# Nanobody substitutions against an arsenate reductase

The target is arsenate reductase from Aerococcaceae: MYTLIGYKPCSTCRAIEKNLKNLDLPYQYREITEDVPSGKELWQWYQASGESSIKRIMNTSGTLYRELNMKSQLAGRSEQEQLELIAQDGMLIKRPILLTPSGQVYIGKKVAEFLEEMRQGEESSS

The starting nanobody, numbered sequentially along its chain: QVQLQESGGGLVQTGGSLRLSCKASGRTSRVNTMAWSRQAPGKQREFVASIFLLLGITYYSGSVKGRFTVSRDNAKETVYLQMNDLKPEDSAVYYCAAAKRLLPDGNLDDYDYWGRGTQVTVSS

Computed backbone of the complex, before any changes:
Amino acid sequence: MYTLIGYKPCSTCRAIEKNLKNLDLPYQYREITEDVPSGKELWQWYQASGESSIKRIMNTSGTLYRELNMKSQLAGRSEQEQLELIAQDGMLIKRPILLTPSGQVYIGKKVAEFLEEMRQGEESSS
Amino acid sequence: QVQLQESGGGLVQTGGSLRLSCKASGRTSRVNTMAWSRQAPGKQREFVASIFLLLGITYYSGSVKGRFTVSRDNAKETVYLQMNDLKPEDSAVYYCAAAKRLLPDGNLDDYDYWGRGTQVTVSS
Repeated sequence: MYTLIGYKPCSTCRAIEKNLKNLDLPYQYREITEDVPSGKELWQWYQASGESSIKRIMNTSGTLYRELNMKSQLAGRSEQEQLELIAQDGMLIKRPILLTPSGQVYIGKKVAEFLEEMRQGEESSS
Repeated sequence: QVQLQESGGGLVQTGGSLRLSCKASGRTSRVNTMAWSRQAPGKQREFVASIFLLLGITYYSGSVKGRFTVSRDNAKETVYLQMNDLKPEDSAVYYCAAAKRLLPDGNLDDYDYWGRGTQVTVSS
């Protein structure tokens, strides 16, 4: 069972749902603003993703992020403290995020890249 | 569900001070903004002050800035409004509000939970 964390108004997130269905991948959907990931979940997902920076799980181009001057608010804090602050509002969190059954985590553009790699692998294994 | 209980209202003379408290209880782990509003008879609700519980950032209406201070004690799940240099126009029912979201403006329609209010009366 895959888990897609997304935001309904986001066209990228809707495209990922279509790709999951086209690949016949069973998934559950989690709306990022209604069922907001905890700071602990964000830390665990960041660690599992292998991303080089916790900024990859943050919505740094988002309106709320800019309005609150979140870069300044996060400065000087530990990575875990920064993710606790980001978890206060789902609009501060990067989407989409895909959790795989094997425990892998893909964030942002990596989600589409992973699904394309899966599609190509299915073609090869005919 | 979150319940909010205000206290500390009363009668005070012009130039005096009062400290209001708002105790939050229930499922408070998702509350990220708390605010004070007020409503005088015949007037619309008015934003007074707010605070982000984790970040500690505060916002004030122009009418109270410099006279009122909002603060929090997260261990007690309580927010305070210190009101100094009170004026007759500060007389109102003061309401505590709470929101799950971070709210950097004074839009009271975005608040999820409301207290019952406490009366503040400033005599001349």

All structures and binding effects here are computed predictions that experiments would need to confirm.

## 1. What does L54→Y in the binder's CDR2 do?

Result: Predicted affinity decreases, so the starting design remains the current lead. L54 rests against the target's helical L85 and Q88, while tyrosine keeps only Q88. The larger, rigid ring may suit this spot less well.

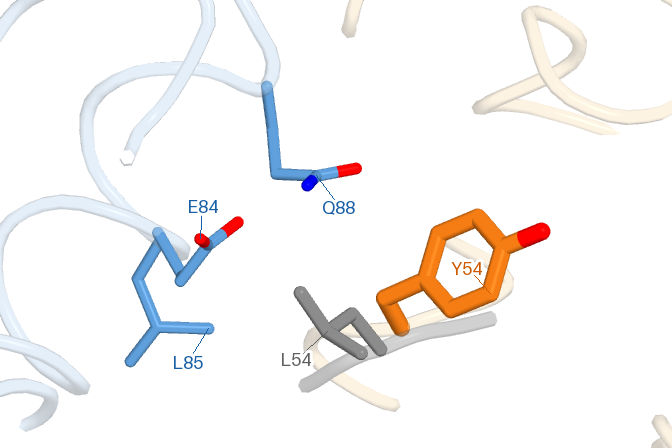
L54→Y near target E84, L85 and Q88, with the old side chain gray, the new one orange and target residues blue. Throughout, dashed lines are the polar contacts of just the one model drawn; the text counts only contacts that most of the models share.

## 2. How does R101→Y in the binder's CDR3 fare?

Result: This mutant ranks far lower. R101 lies against D89, in a target loop, and forms a salt bridge with it. Uncharged tyrosine cannot form that bridge, which may be why no reliable binding arrangement emerges.

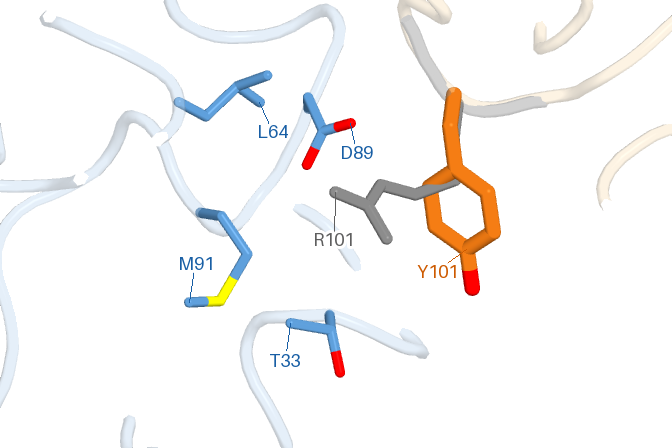
R101→Y overlaid on the earlier pose, near target L64, D89 and M91.

## 3. What follows from L55→Y in the binder's CDR2?

Result: The substitution is expected to hurt badly. L55 makes a hydrophobic contact with target L85, whereas the mutant cannot be placed with confidence. A bulky ring with a polar tip may fit poorly there.

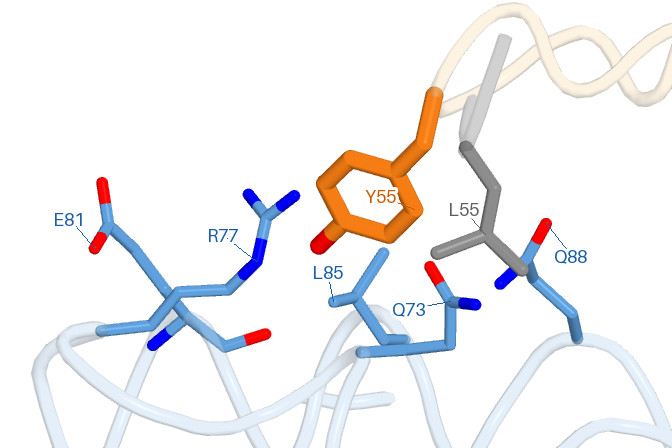
L55→Y overlaid on the earlier pose, near target Q73, L85 and Q88.

## 4. What happens with K100→H in the binder's CDR3?

Result: The mutant ranks lower. Lysine and histidine both only graze target Q88, so the contacts do not explain the decline.

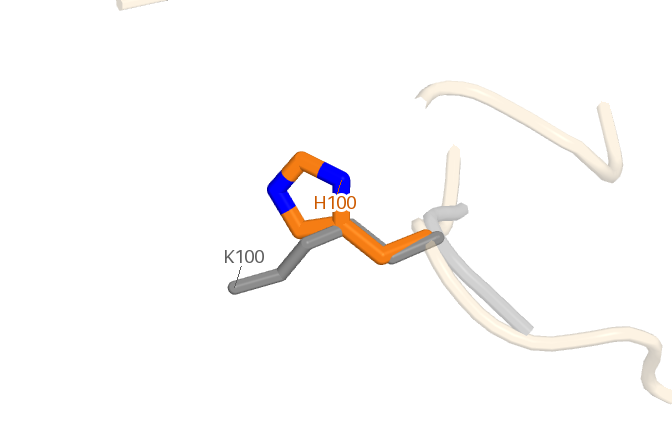
K100→H, with no target residue close enough to draw.

## 5. How does F52→Y in the binder's CDR2 affect the complex?

Result: It is predicted to destabilize the complex severely. F52 sits against L68 on a target helix, but the tyrosine mutant has no dependable docked position. The only addition is a hydroxyl, which may be costly to bury near a hydrophobic side chain.

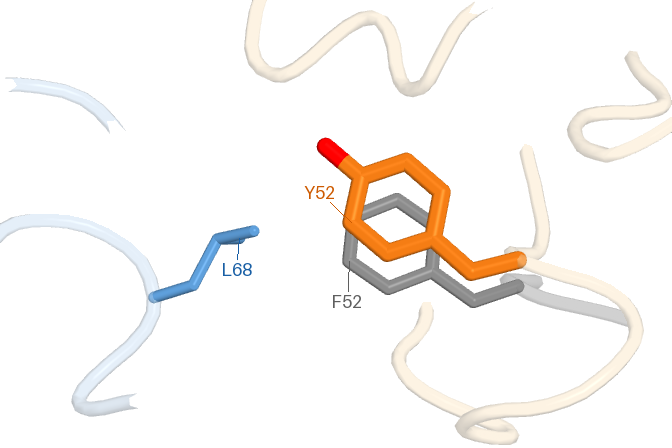
F52→Y beside target L68.

## 6. What about F52→H at the same binder position?

Result: Predicted affinity decreases sharply, and the binder's placement becomes uncertain. Histidine keeps an aromatic ring but brings polar nitrogens. Together with tyrosine, it suggests that target L68 favors a nonpolar neighbor.

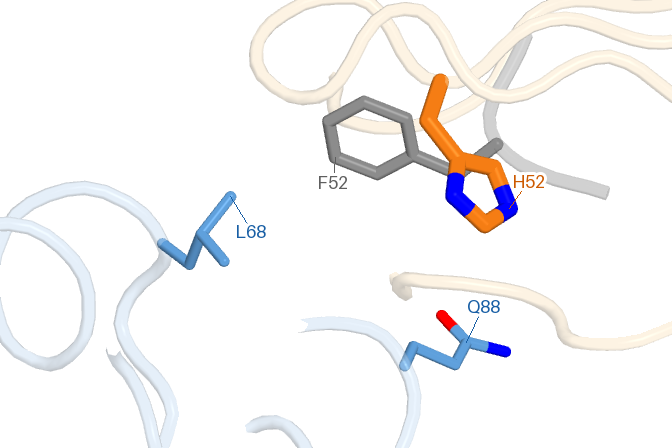
F52→H beside target L68 and Q88.

## 7. What does I57→P in the binder's CDR2 do?

Result: It is predicted to diminish binding greatly, leaving no trustworthy model of the complex. I57 only brushes target Q73, so contacts explain little. Proline restricts the backbone and removes its amide hydrogen, possibly distorting CDR2.

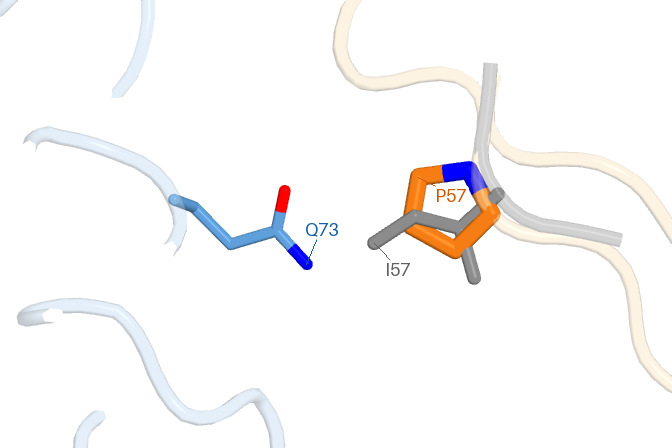
I57→P near target Q73.

## 8. How does the binder fare with R101→K?

Result: The mutant ranks far below the current lead. Lysine keeps the positive charge, yet no convincing bound arrangement appears. The salt bridge to target D89 may depend on arginine's longer reach and its flat guanidinium group, which can donate several hydrogen bonds.

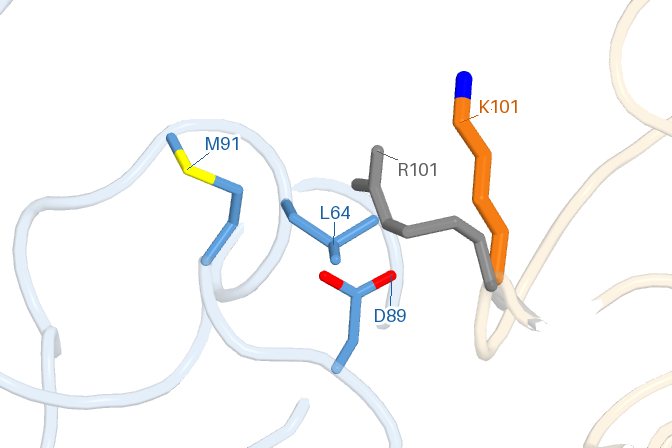
R101→K overlaid on the earlier pose, near target L64, D89 and M91.

## 9. What follows from P104→G in the binder's CDR3?

Result: This substitution is expected to hurt considerably. P104 nestles against the target's helical L64 and L68, while the glycine mutant cannot be reliably positioned. Removing the side chain probably leaves those leucines uncovered and loosens the loop.

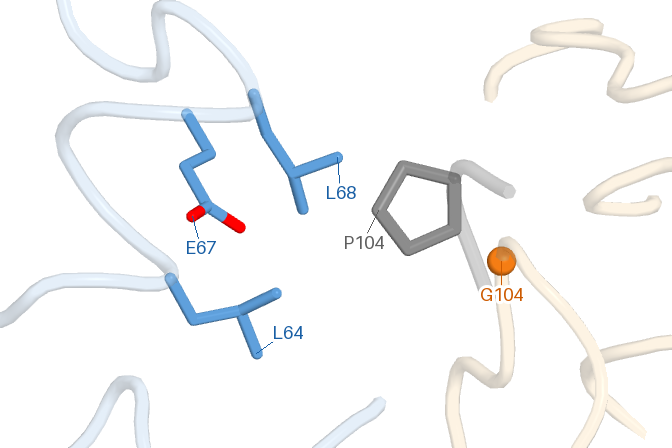
P104→G near target L64, E67 and L68.

## 10. What happens with N32→D in the binder's CDR1?

Result: Predicted affinity decreases steeply, with no clear binding position. N32 lies against target Q88 and hydrogen-bonds to its backbone. Aspartate has a similar shape but lacks the amide donor, and its negative charge may be repelled by nearby target D89.

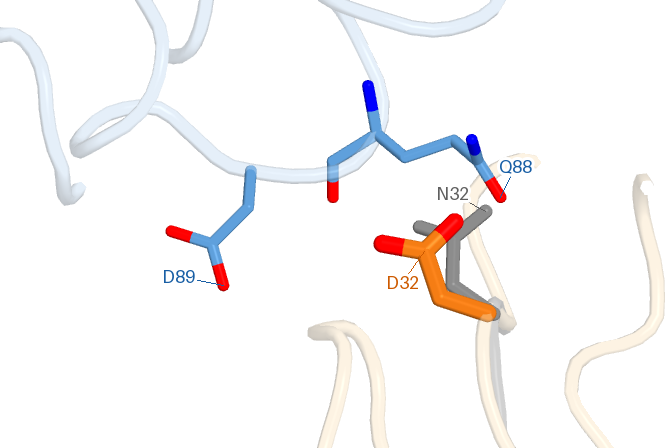
N32→D overlaid on the earlier pose, near target Q88 and D89.

## 11. How does L54→K in the binder affect the complex?

Result: It is predicted to destabilize the complex markedly. Leucine's contacts with target L85 and Q88 give way to an uncertain placement. A long, charged side chain seems ill suited to this partly hydrophobic surface.

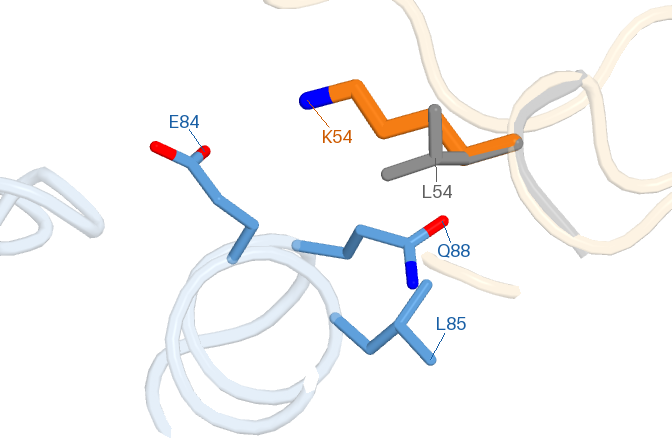
L54→K overlaid on the earlier pose, near target E84, L85 and Q88.

## 12. What does L102→Y in the binder's CDR3 do?

Result: This mutant ranks much lower and yields no credible docked structure. L102 touches target L68, Q88 and D89, and its backbone hydrogen-bonds to D89. Tyrosine may be too large to fit while leaving the loop in place.

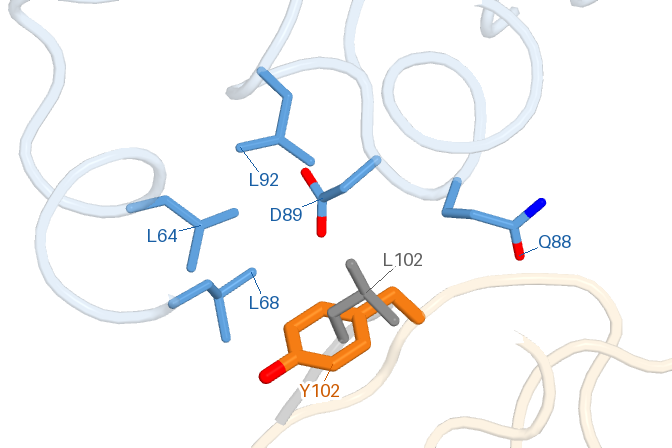
L102→Y among target L64, L68, Q88, D89 and L92.

## 13. How does the binder fare with R101→L?

Result: Predicted binding diminishes drastically, and the docking is again unreliable. Leucine offers target D89 neither charge nor side-chain hydrogen bonds. With tyrosine and lysine also ranking far lower, the position appears to need arginine specifically.

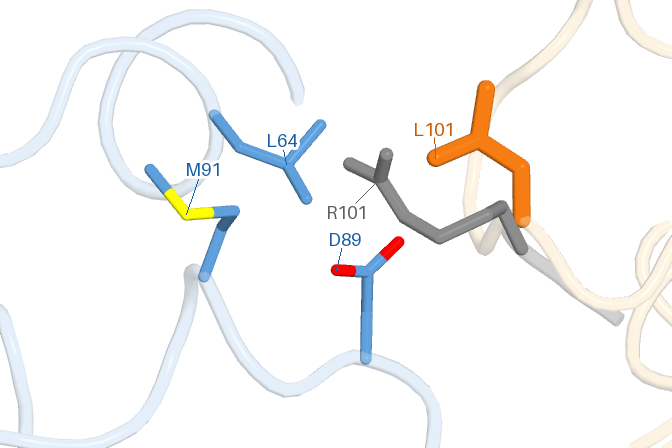
R101→L overlaid on the earlier pose, near target L64, D89 and M91.

## 14. What follows from L54→V in the binder?

Result: Predicted affinity increases, and this mutant becomes the current lead. Valine keeps the contact with target Q88 and gives up L85. Tyrosine does the same yet ranks lower, so the contacts do not explain the gain. A compact, nonpolar side chain may simply sit more comfortably here.

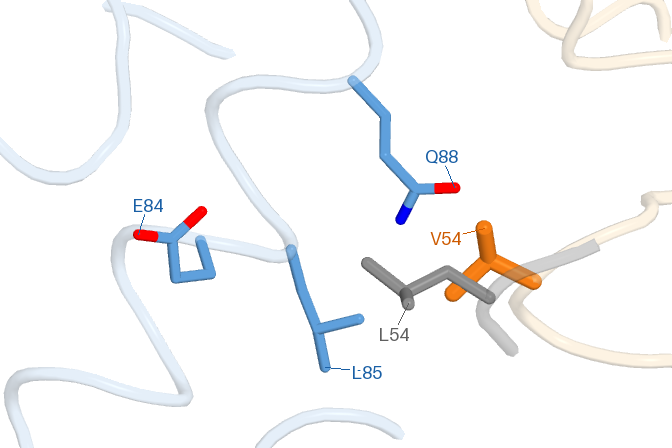
L54→V near target E84, L85 and Q88.

## 15. What happens when P104→T is added to the binder?

Result: The substitution is predicted to boost binding and joins V54 in the current lead. Proline's contacts with target L64 and L68 are exchanged for a hydrogen bond to target E67, on the same helix. Unlike glycine, threonine offers a hydroxyl and a branched side chain, and the new bond plausibly outweighs the lost packing.

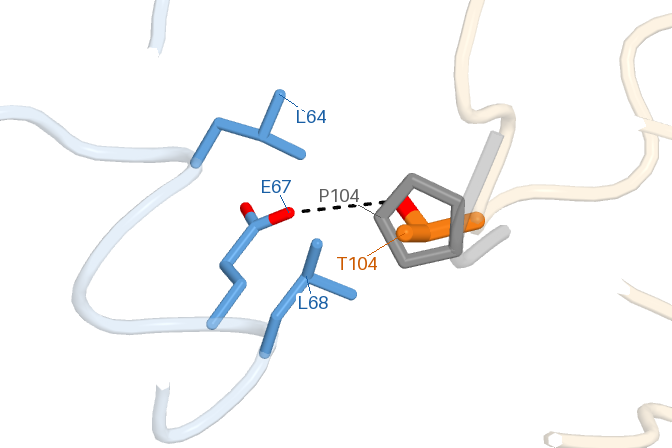
P104→T near target L64, E67 and L68.

## 16. What does L102→F do in the binder carrying V54 and T104?

Result: It is expected to hurt substantially, so L102 stays. In the current lead, L102 touches target Q88 and D89 and makes a backbone hydrogen bond to D89. Phenylalanine keeps all of this and also reaches target L64, L68 and L92. Elsewhere, binder L55 gains contact with target L68, and binder T104 now leans against target E67.

However, binder V54 loses target Q88, and binder R101 loses its salt bridge to target D89. The ring seems to shift the interface at a cost that extra packing cannot repay, consistent with the tyrosine result.

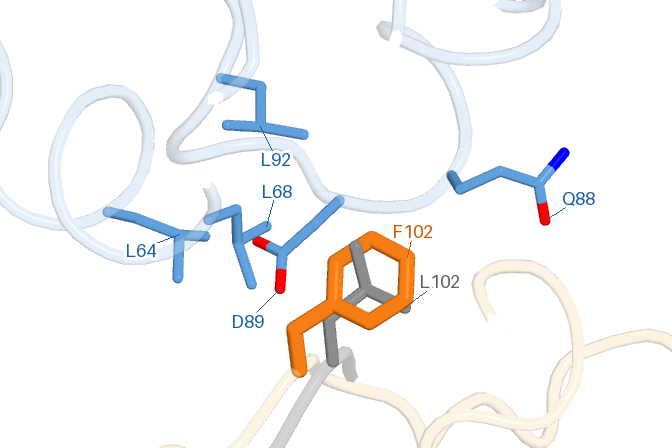
L102→F among target L64, L68, Q88, D89 and L92.

## 17. How does the binder fare with F52→L?

Result: The mutant ranks higher and becomes the current lead. Leucine only skims target L68, where phenylalanine makes firm contact. Meanwhile, binder T104 gains contact with target L68, and binder L55 loses target L85. Unlike tyrosine and histidine, leucine keeps the position nonpolar, and its smaller size may let CDR3 settle closer to the helix.

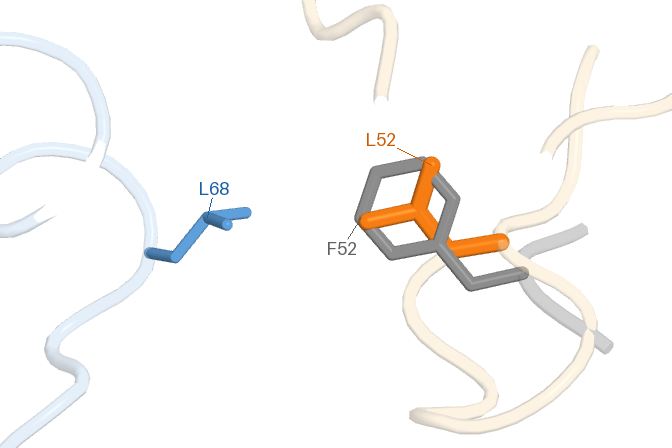
F52→L beside target L68.

## The final design and what the target favors

The best design combines L54→V, P104→T and F52→L: QVQLQESGGGLVQTGGSLRLSCKASGRTSRVNTMAWSRQAPGKQREFVASILLVLGITYYSGSVKGRFTVSRDNAKETVYLQMNDLKPEDSAVYYCAAAKRLLTDGNLDDYDYWGRGTQVTVSS

It ranks far higher than the start in predicted binding, and its modelled interface is moderately confident.

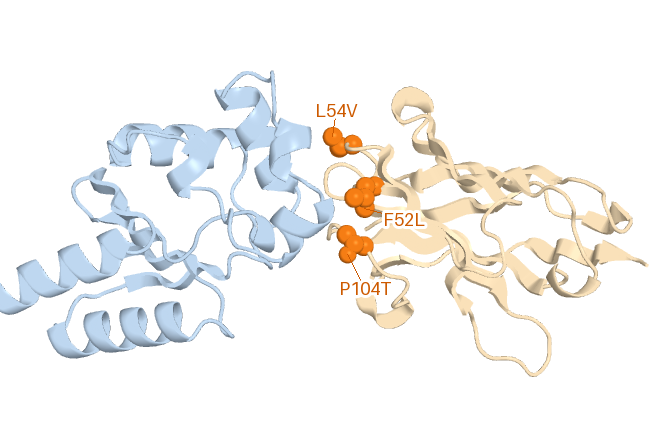
The whole final complex, with the target pale blue, the binder pale orange and the substituted side chains as orange spheres.

The predictions favor a binder anchored on target Q88 and D89. Binder N32 supplies a neutral amide for the Q88 backbone, R101 forms the salt bridge to D89, and L102 fits against both residues while hydrogen-bonding to D89 through its backbone. On the neighboring target helix, binder T104 provides a small polar side chain that bonds to E67 and touches L68.

In the binder's CDR2, the predictions favor aliphatic side chains: L52 near target L68, V54 against target Q88, and L55, which ends up against target Q73.

They disfavor aromatic rings at binder positions 54, 55 and 102, polar rings at 52, and charge at 32 or 54. Proline at 57, histidine at 100, glycine at 104 and every tested replacement of R101 also rank lower. Preserving the interactions with target Q88 and D89 appears to matter more than adding contacts.